Side-chain substitutions in a minibinder against a SipL SPOCS domain

The binder covers a surface formed by two target strands and the loop that follows one of them, where backbone groups available for pairing lie among hydrophobic and charged side chains. The target is a SipL SPOCS domain-containing protein from Heliobacteriaceae, possibly represented here by a single domain.

Target sequence: MDSKNGTIELFAQVVVAKNVQRDEPIFFATDPANPSRIIPFRICLDNIDCDPIVAIENIIFDFNRKEDVTVNLTGNVTITLKFDLVFLVKDASGNRAVRVVPGTFTKIIQLHEFCPSLTPAELAEEVEDAEVLVRNVRFDVILHRNDECVINGRKGTPADVLVFADLIVKLTRFTDVIVVGELDLLEKEC

Starting minibinder, 63 residues: MKLKEVVELFKDFEFIEEIQLSPTHFIRLYRKGNLRYVIHYERFSDDDREVDSIGRVKNEPLR

Predicted complex (target, then binder):
């Protein structure tokens, strides 16, 4: 890249605004009687060859990074996370299996939450792309192994699942960054 | 949160195992009775192990 008269031009992706959502519920249900209340999401884990599940031994979160973060330039940012909850389960005989439960989380964040000093229109003109980082995942799971449920016409074992995370949302653009540089190798003797 | 801080919290729990998922990602499992704690961490170096998630699993007692 050519320098022009003591300036250096860099083409870089820069963060123009950032918002941090802490302790965000990303896998949950709402109480039908009180929609403002979050409760665990009830899942049904397929039994192992008709044998009930007696233990969840491990859980792995798989964030498929084909996440869709959409900036709606009329006033908000829509985040959609797609992920898998991967359960290692066991029956009473010690047989093990993997059960995959897909999850989708959608959240809308108003543009003014990113930068209160700019109007949504002003901020939207600067933004080309967005990125979300999922951090500090926390979960709570209860296997109800004295109960039964039905999944796809088959018997299963129910569990209650609640997942929280921190979401770091970055609004970005590519731009030329002009740096007025002092490349003076002789002056660094101070 | 550093892994060694989390490990101190579980010193009275039974350590079950540690599973390596990749060169830098690990799972530690602890148990006390019907409770299991599942801890995911990332190793940046031998001295820099950062916890990514902590989860609790309760397998309800059989009747």
């Amino acid at each position: 890249m050519d320098s022009k008269n003591g300036t250096i031009e860099l083409f870089a992706q820069v963060v123009v605004a950032k918002n941090v959502q802490r302790d965000e519920p990303i896998f949950f249900a709402t109480d039908p009687a009180n929609p403002s209340r979050i409760i665990p999401f009830r899942i049904c884990l397929d039994n192992i060859d008709c044998d009930p599940i007696v233990a969840i031994e491990n859980i792995i979160f798989d964030f498929n990074r084909k996440e869709d973060v959409t900036v709606n330039l009329t006033g908000n940012v829509t985040i959609t996370l797609k992920f898998d909850l991967v359960f290692l389960v066991k029956d009473a005989s010690g047989n093990r299996a993997v059960r995959v439960v897909p999850g989708t989380f959608t959240k809308i964040i108003q543009l003014h939450e990113f930068c209160p000093s700019l109007t949504p229109a002003e901020l939207a003109e600067e933004v080309e792309d967005a990125e979300v980082l999922v951090r500090n995942v926390r979960f709570d799971v209860i296997l109800h192994r004295n109960d039964e449920c039905v999944i796809n016409g088959r018997k299963g074992t129910p569990a209650d699942v609640l997942v929280f995370a921190d979401l770091i949302v970055k609004l970005t653009r590519f731009t030329d960054v002009i740096v007025v540089g002092e490349l003076d190798l002789l002056e660094k003797e101070c | 949160m550093k892994l060694k801080e989390v490990v101190e919290l579980f010193k009275d729990f039974e350590f079950i195992e540690e599973i390596q998922l990749s060169p830098t990602h690990f799972i530690r499992l602890y148990r006390k009775g019907n409770l299991r704690y599942v801890i995911h961490y990332e190793r940046f170096s031998d001295d820099d192990r950062e916890v990514d998630s902590i989860g609790r699993v309760k397998n309800e007692p059989l009747r």

All structures and binding outcomes here are computational predictions, with nothing measured. In the model, the binder's fourth strand pairs with target residues Val137 to Leu143, and its tail follows the target loop. Each step modifies the baseline, the best design so far, and substitutions are carried forward only where stated.

The first step puts phenylalanine in place of Glu60, a tail residue that rests against target Ile142 and His144 and hydrogen-bonds with Leu143, His144 and Arg145. The predicted loss is large. No reliable pose emerges, perhaps because the ring cannot reproduce glutamate's polar contact with the histidine.

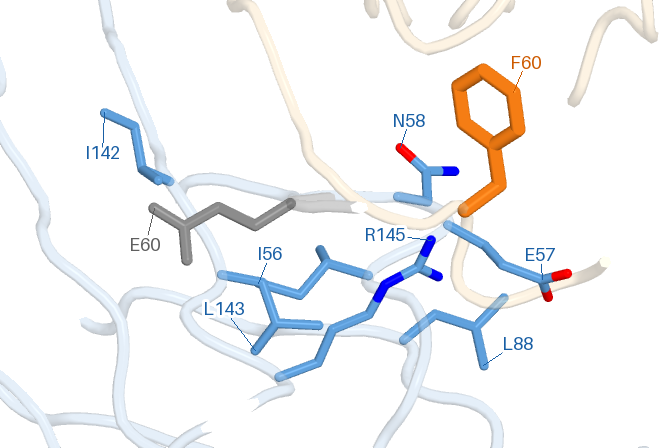
Phenylalanine (orange) in place of Glu60 (gray), overlaid on the baseline pose, with target residues including Ile142, Leu143 and Arg145 in blue. These views use one predicted model apiece and draw its polar contacts as dashes; only those that persist from model to model count as bonds in the text.

Next comes isoleucine in place of Leu62, which lies against target Arg145. The prediction is essentially unchanged. Isoleucine makes the same contact, suggesting that either aliphatic shape serves, and leucine stays.

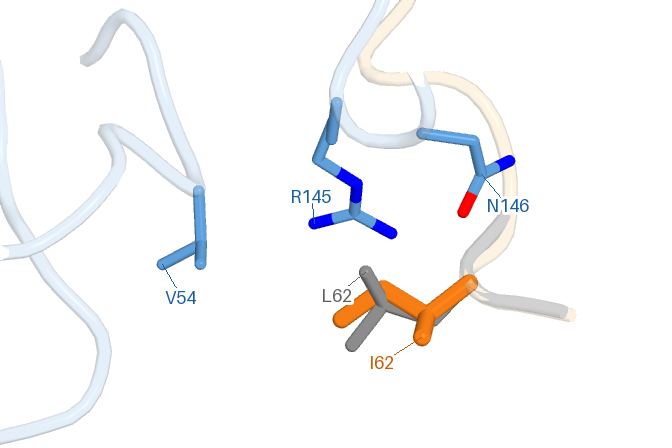
Isoleucine in place of Leu62, with target Val54, Arg145 and Asn146.

On the pairing strand, phenylalanine is tried in place of Gly55, which grazes target Phe139. This variant comes out behind in the prediction. Its placement is uncertain, but a ring may need room that glycine leaves free.

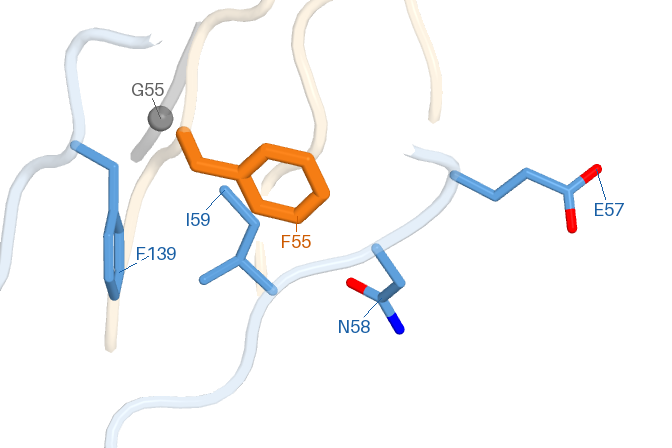
Phenylalanine in place of Gly55, with target Ile59 and Phe139.

Aspartate in place of Glu60 is combined with arginine in place of Leu62, altering the tail where it meets target His144 and Arg145. A weaker binder is expected. The model settles on no pose; a shorter acid and a positive charge near the target arginine are both plausible causes.

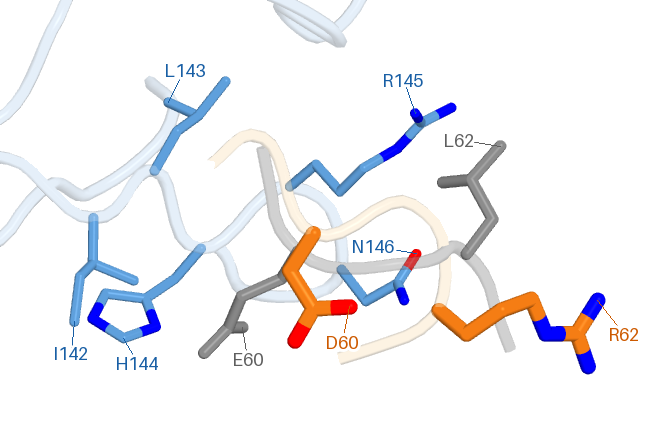
Aspartate and arginine in place of Glu60 and Leu62, with target His144 and Arg145.

Methionine in place of Ile27 accompanies valine in place of Ile54. The former isoleucine, on the second strand, contacts target Asn58 and Ile60, while the latter pairs its backbone with target Val137 and Phe139. The result is a predicted loss. With no dependable structure, neither substitution can be singled out.

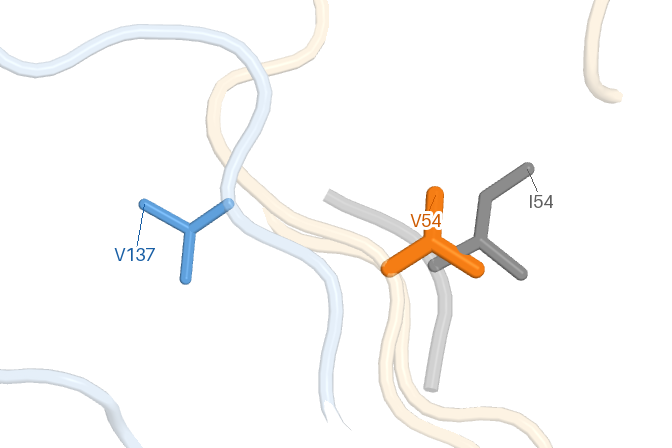
Valine in place of Ile54, with target Val137.

Another step puts tryptophan in place of the same Ile54 and serine in place of Ile19, a first-strand residue that brushes target Asn58. The pair falls behind in the prediction. The binding arrangement is unresolved, and the original contacts do not explain why.

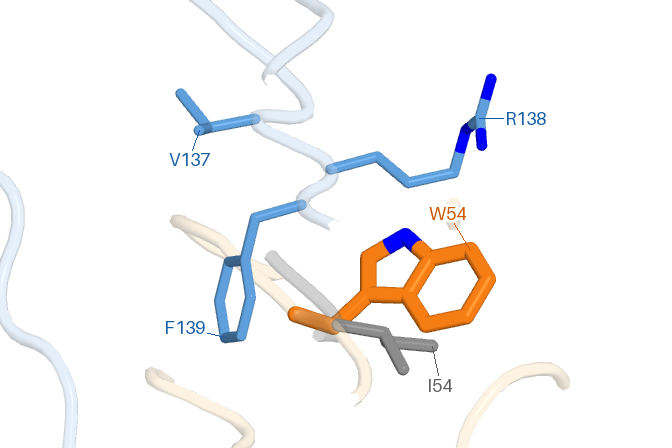
Tryptophan in place of Ile54, with target Val137, Arg138 and Phe139.

Arginine in place of Leu29 comes with asparagine in place of Arg56. The leucine lightly touches target Glu57 and Asn58; binder Arg56 pairs with target Phe139 and Val141 and forms a salt bridge with Asp140. A much weaker binder is expected. No trustworthy pose results, and removing the charge pair may contribute, although its effect is not isolated.

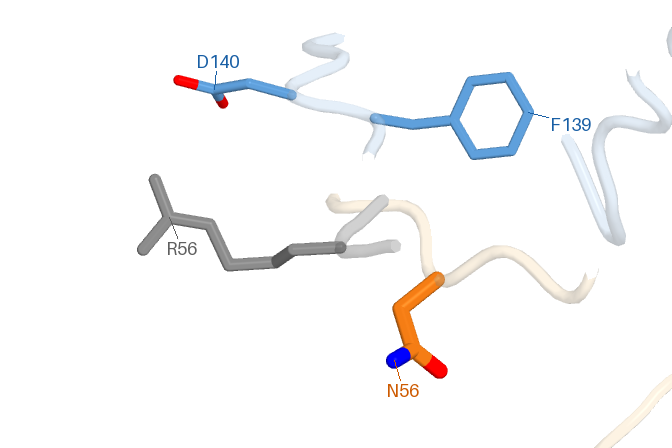
Asparagine in place of Arg56, with target Phe139 and Asp140.

Arginine in place of Gly55, near target Phe139, is tested with tyrosine in place of Leu62, beside target Arg145. This design comes out far behind in the prediction and cannot be placed reliably. Crowding at binder position 55 would fit the phenylalanine result, though tyrosine may share responsibility.

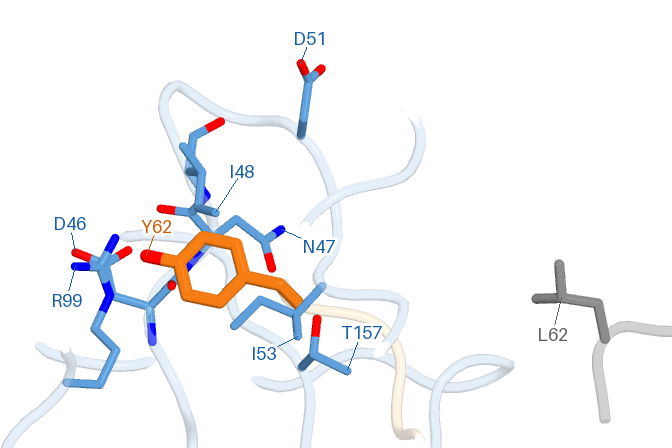
Tyrosine in place of Leu62, overlaid on the baseline pose, with target residues including Asp46, Ile48 and Arg99.

The tail contacts with target His144 and Arg145 are varied again, with serine in place of Glu60 and arginine in place of Leu62. A predicted loss follows, without a clear pose. Serine may be too short to reach the histidine, but the arginine, also present in the aspartate variant, could account for both results.

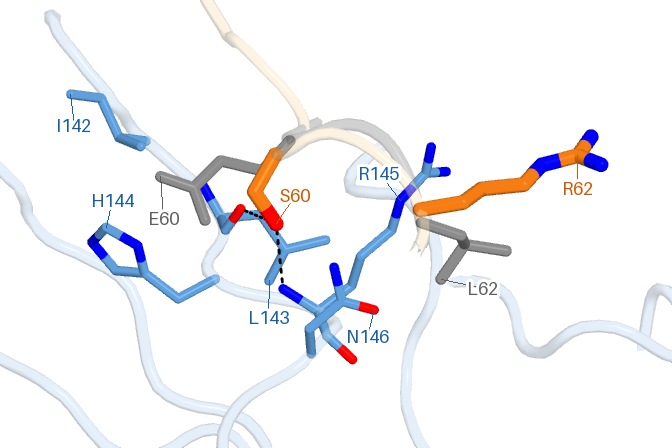
Serine and arginine in place of Glu60 and Leu62, with target His144 and Arg145.

On the third strand, alanine goes in place of Val38, which skims target Asn58, Ile59 and Phe139. Binding is expected to weaken. The complex is poorly defined; valine may fill useful space or, being beta-branched, steady the binder's own sheet.

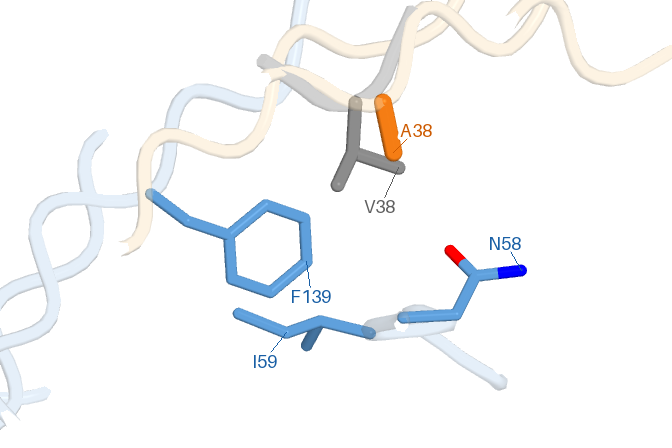
Alanine in place of Val38, with target Asn58, Ile59 and Phe139.

Tyrosine is then put in place of Ile54, whose contacts are backbone hydrogen bonds to target Val137 and Phe139. This brings a predicted gain and becomes the baseline. Tyrosine keeps those bonds and also lies against target Arg138, probably because an aromatic face suits arginine's long chain and flat, charged end.

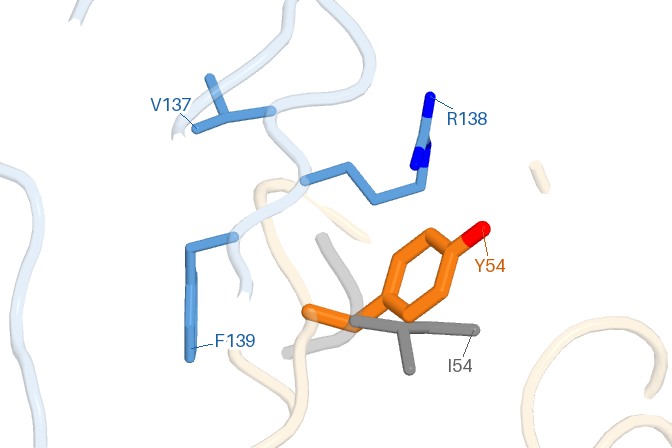
Tyrosine in place of Ile54, with target Val137, Arg138 and Phe139.

The following step sets tryptophan in place of Gly55, in marginal contact with target Phe139. The predicted loss is large, and no convincing pose remains. As with phenylalanine and arginine here, lack of room is a reasonable inference.

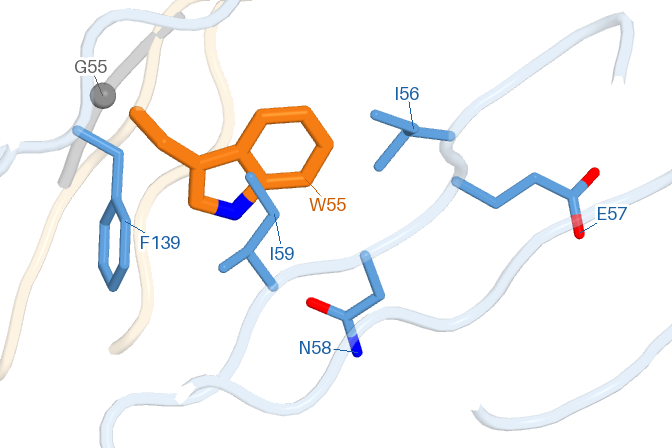
Tryptophan in place of Gly55, with target Ile56, Ile59 and Phe139.

Tryptophan is also tried in place of His40, a third-strand residue that leans on target Ile60 in this baseline. The variant is expected to be a far weaker binder. Tryptophan still touches that isoleucine, so the contacts leave the result unexplained, though the larger ring may fit poorly.

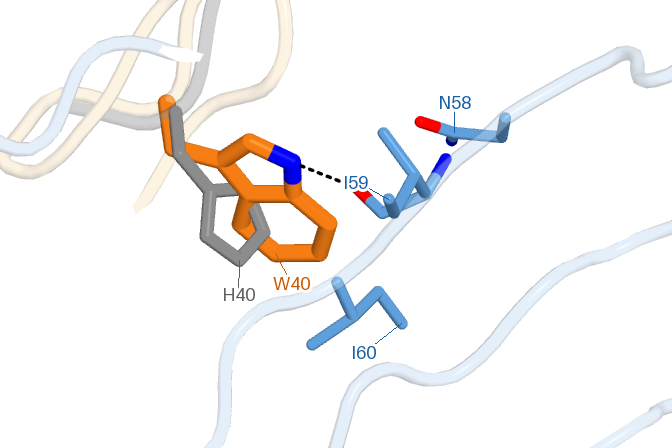
Tryptophan in place of His40, with target Asn58, Ile59 and Ile60.

Tryptophan in place of Tyr54 changes the ring beside target Arg138. The prediction stays about level, and tyrosine is retained. Backbone pairing and the arginine contact both persist, so either aromatic appears adequate. This design differs from the earlier Trp54 variant only at binder position 19, which implicates serine in that predicted loss.

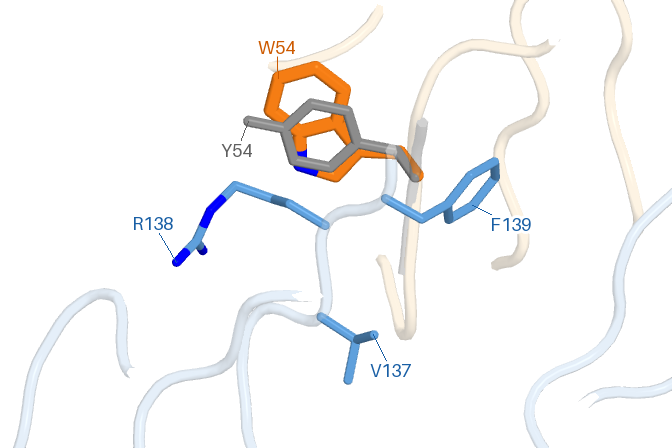
Tryptophan in place of Tyr54, with target Val137, Arg138 and Phe139.

Within the fourth strand, asparagine in place of Asp48 is joined by isoleucine in place of Val57. The aspartate has no persistent target contact, whereas the valine sits against target Ile56, Ile59 and Val141. The variant comes out ahead in the prediction, and both substitutions enter the baseline. Asparagine likewise lacks a steady partner, while isoleucine meets target Ile56, Asn58 and Val141. Fuller hydrophobic packing is a plausible reason, but cannot be separated from the removal of a negative charge.

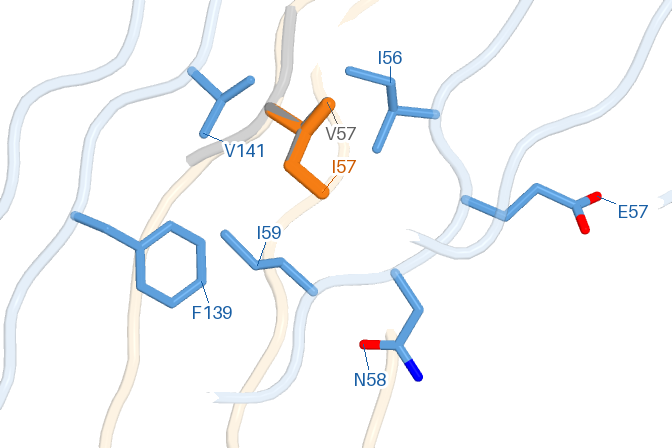
Isoleucine in place of Val57, with target Ile56, Asn58, Ile59 and Val141.

Isoleucine in place of Arg36 is paired with proline in place of Arg56. Binder Arg36 touches target Glu57 and hydrogen-bonds to its backbone; binder Arg56 supplies strand pairing and the salt bridge to target Asp140. A large predicted loss results, with no settled pose. Proline lacks the amide hydrogen needed for regular pairing, though losing either arginine side chain could also matter.

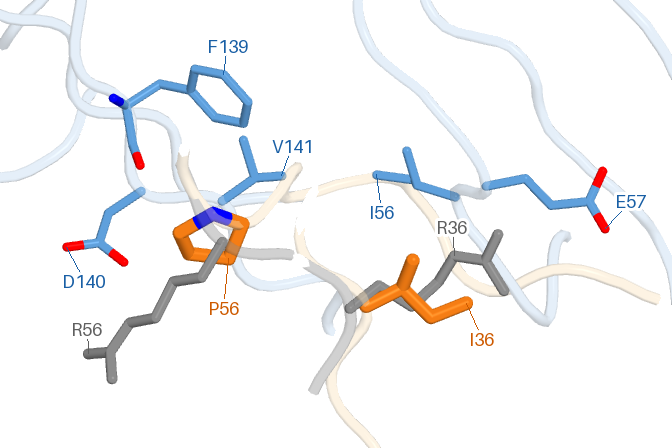
Isoleucine and proline in place of Arg36 and Arg56, overlaid on the baseline pose, with target Glu57 and Asp140.

Serine in place of Ile57 comes with methionine in place of Lys58. The isoleucine contacts target Ile56, Asn58 and Val141, and the lysine's backbone pairs with target Val141 and Leu143. In the prediction this variant falls far behind. Its pose is uncertain; a small polar residue probably suits the hydrophobic patch poorly, but methionine is not tested alone.

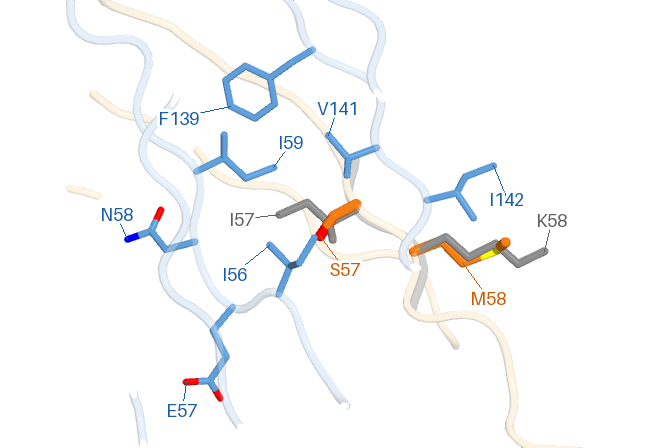
Serine and methionine in place of Ile57 and Lys58, with target Ile56, Val141 and Ile142.

Isoleucine goes in place of Asp52, whose backbone hydrogen-bonds to that of target Val137. The design is expected to be a stronger binder and becomes the baseline. Isoleucine only grazes that valine, while binder His40 loses a hydrogen bond to the backbone of target Ile59 and binder Ile57 loses contact with target Val141. These changes do not explain the predicted gain; isoleucine's greater preference for strands may contribute.

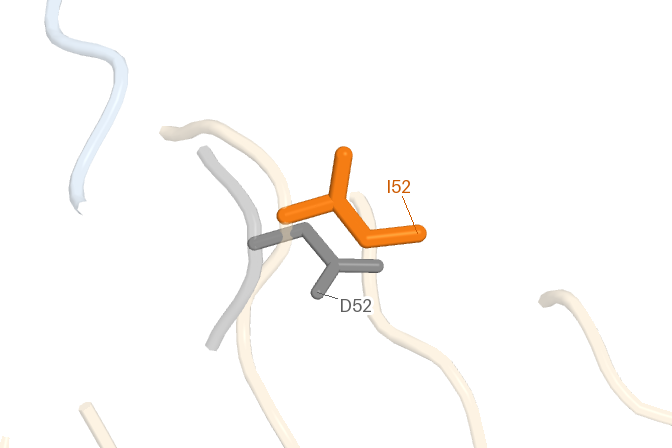
Isoleucine in place of Asp52, with no target residue near enough to be drawn.

The best design overall carries Asn48, Ile52, Tyr54 and Ile57. It comes out far ahead of the start in the prediction, with a confidently modelled interface.

Final sequence: MKLKEVVELFKDFEFIEEIQLSPTHFIRLYRKGNLRYVIHYERFSDDNREVISYGRIKNEPLR

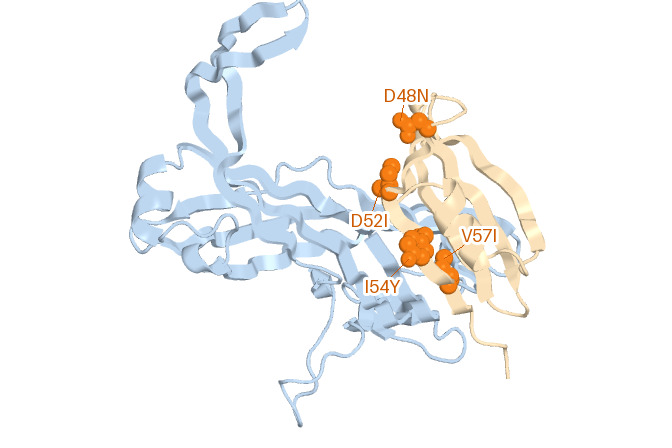
The final complex, with the target pale blue, the binder pale orange and side chains that differ from the start as orange spheres.

The predictions favor a binder strand that pairs with target Val137 to Leu143 through the backbones of binder positions 54, 56, 58 and 60. Along it, they favor tyrosine or tryptophan at 54 against target Arg138, and glutamate at 60 beside target His144. Arginine at 56 opposite target Asp140 and a branched hydrophobic residue at 57 against target Ile56 also appear useful, although that evidence comes from paired substitutions. Isoleucine is preferred to aspartate at 52, and leucine or isoleucine serves at 62.

Over target Glu57 to Ile60, the favored design keeps binder Ile27, Arg36, Val38 and His40, with Ile19 retained nearby. The predictions disfavor bulk in place of binder Gly55, serine at 19, alanine at 38, tryptophan at 40 and phenylalanine at 60. With less certainty, they also count against asparagine or proline at 56, serine at 57 and arginine at 62.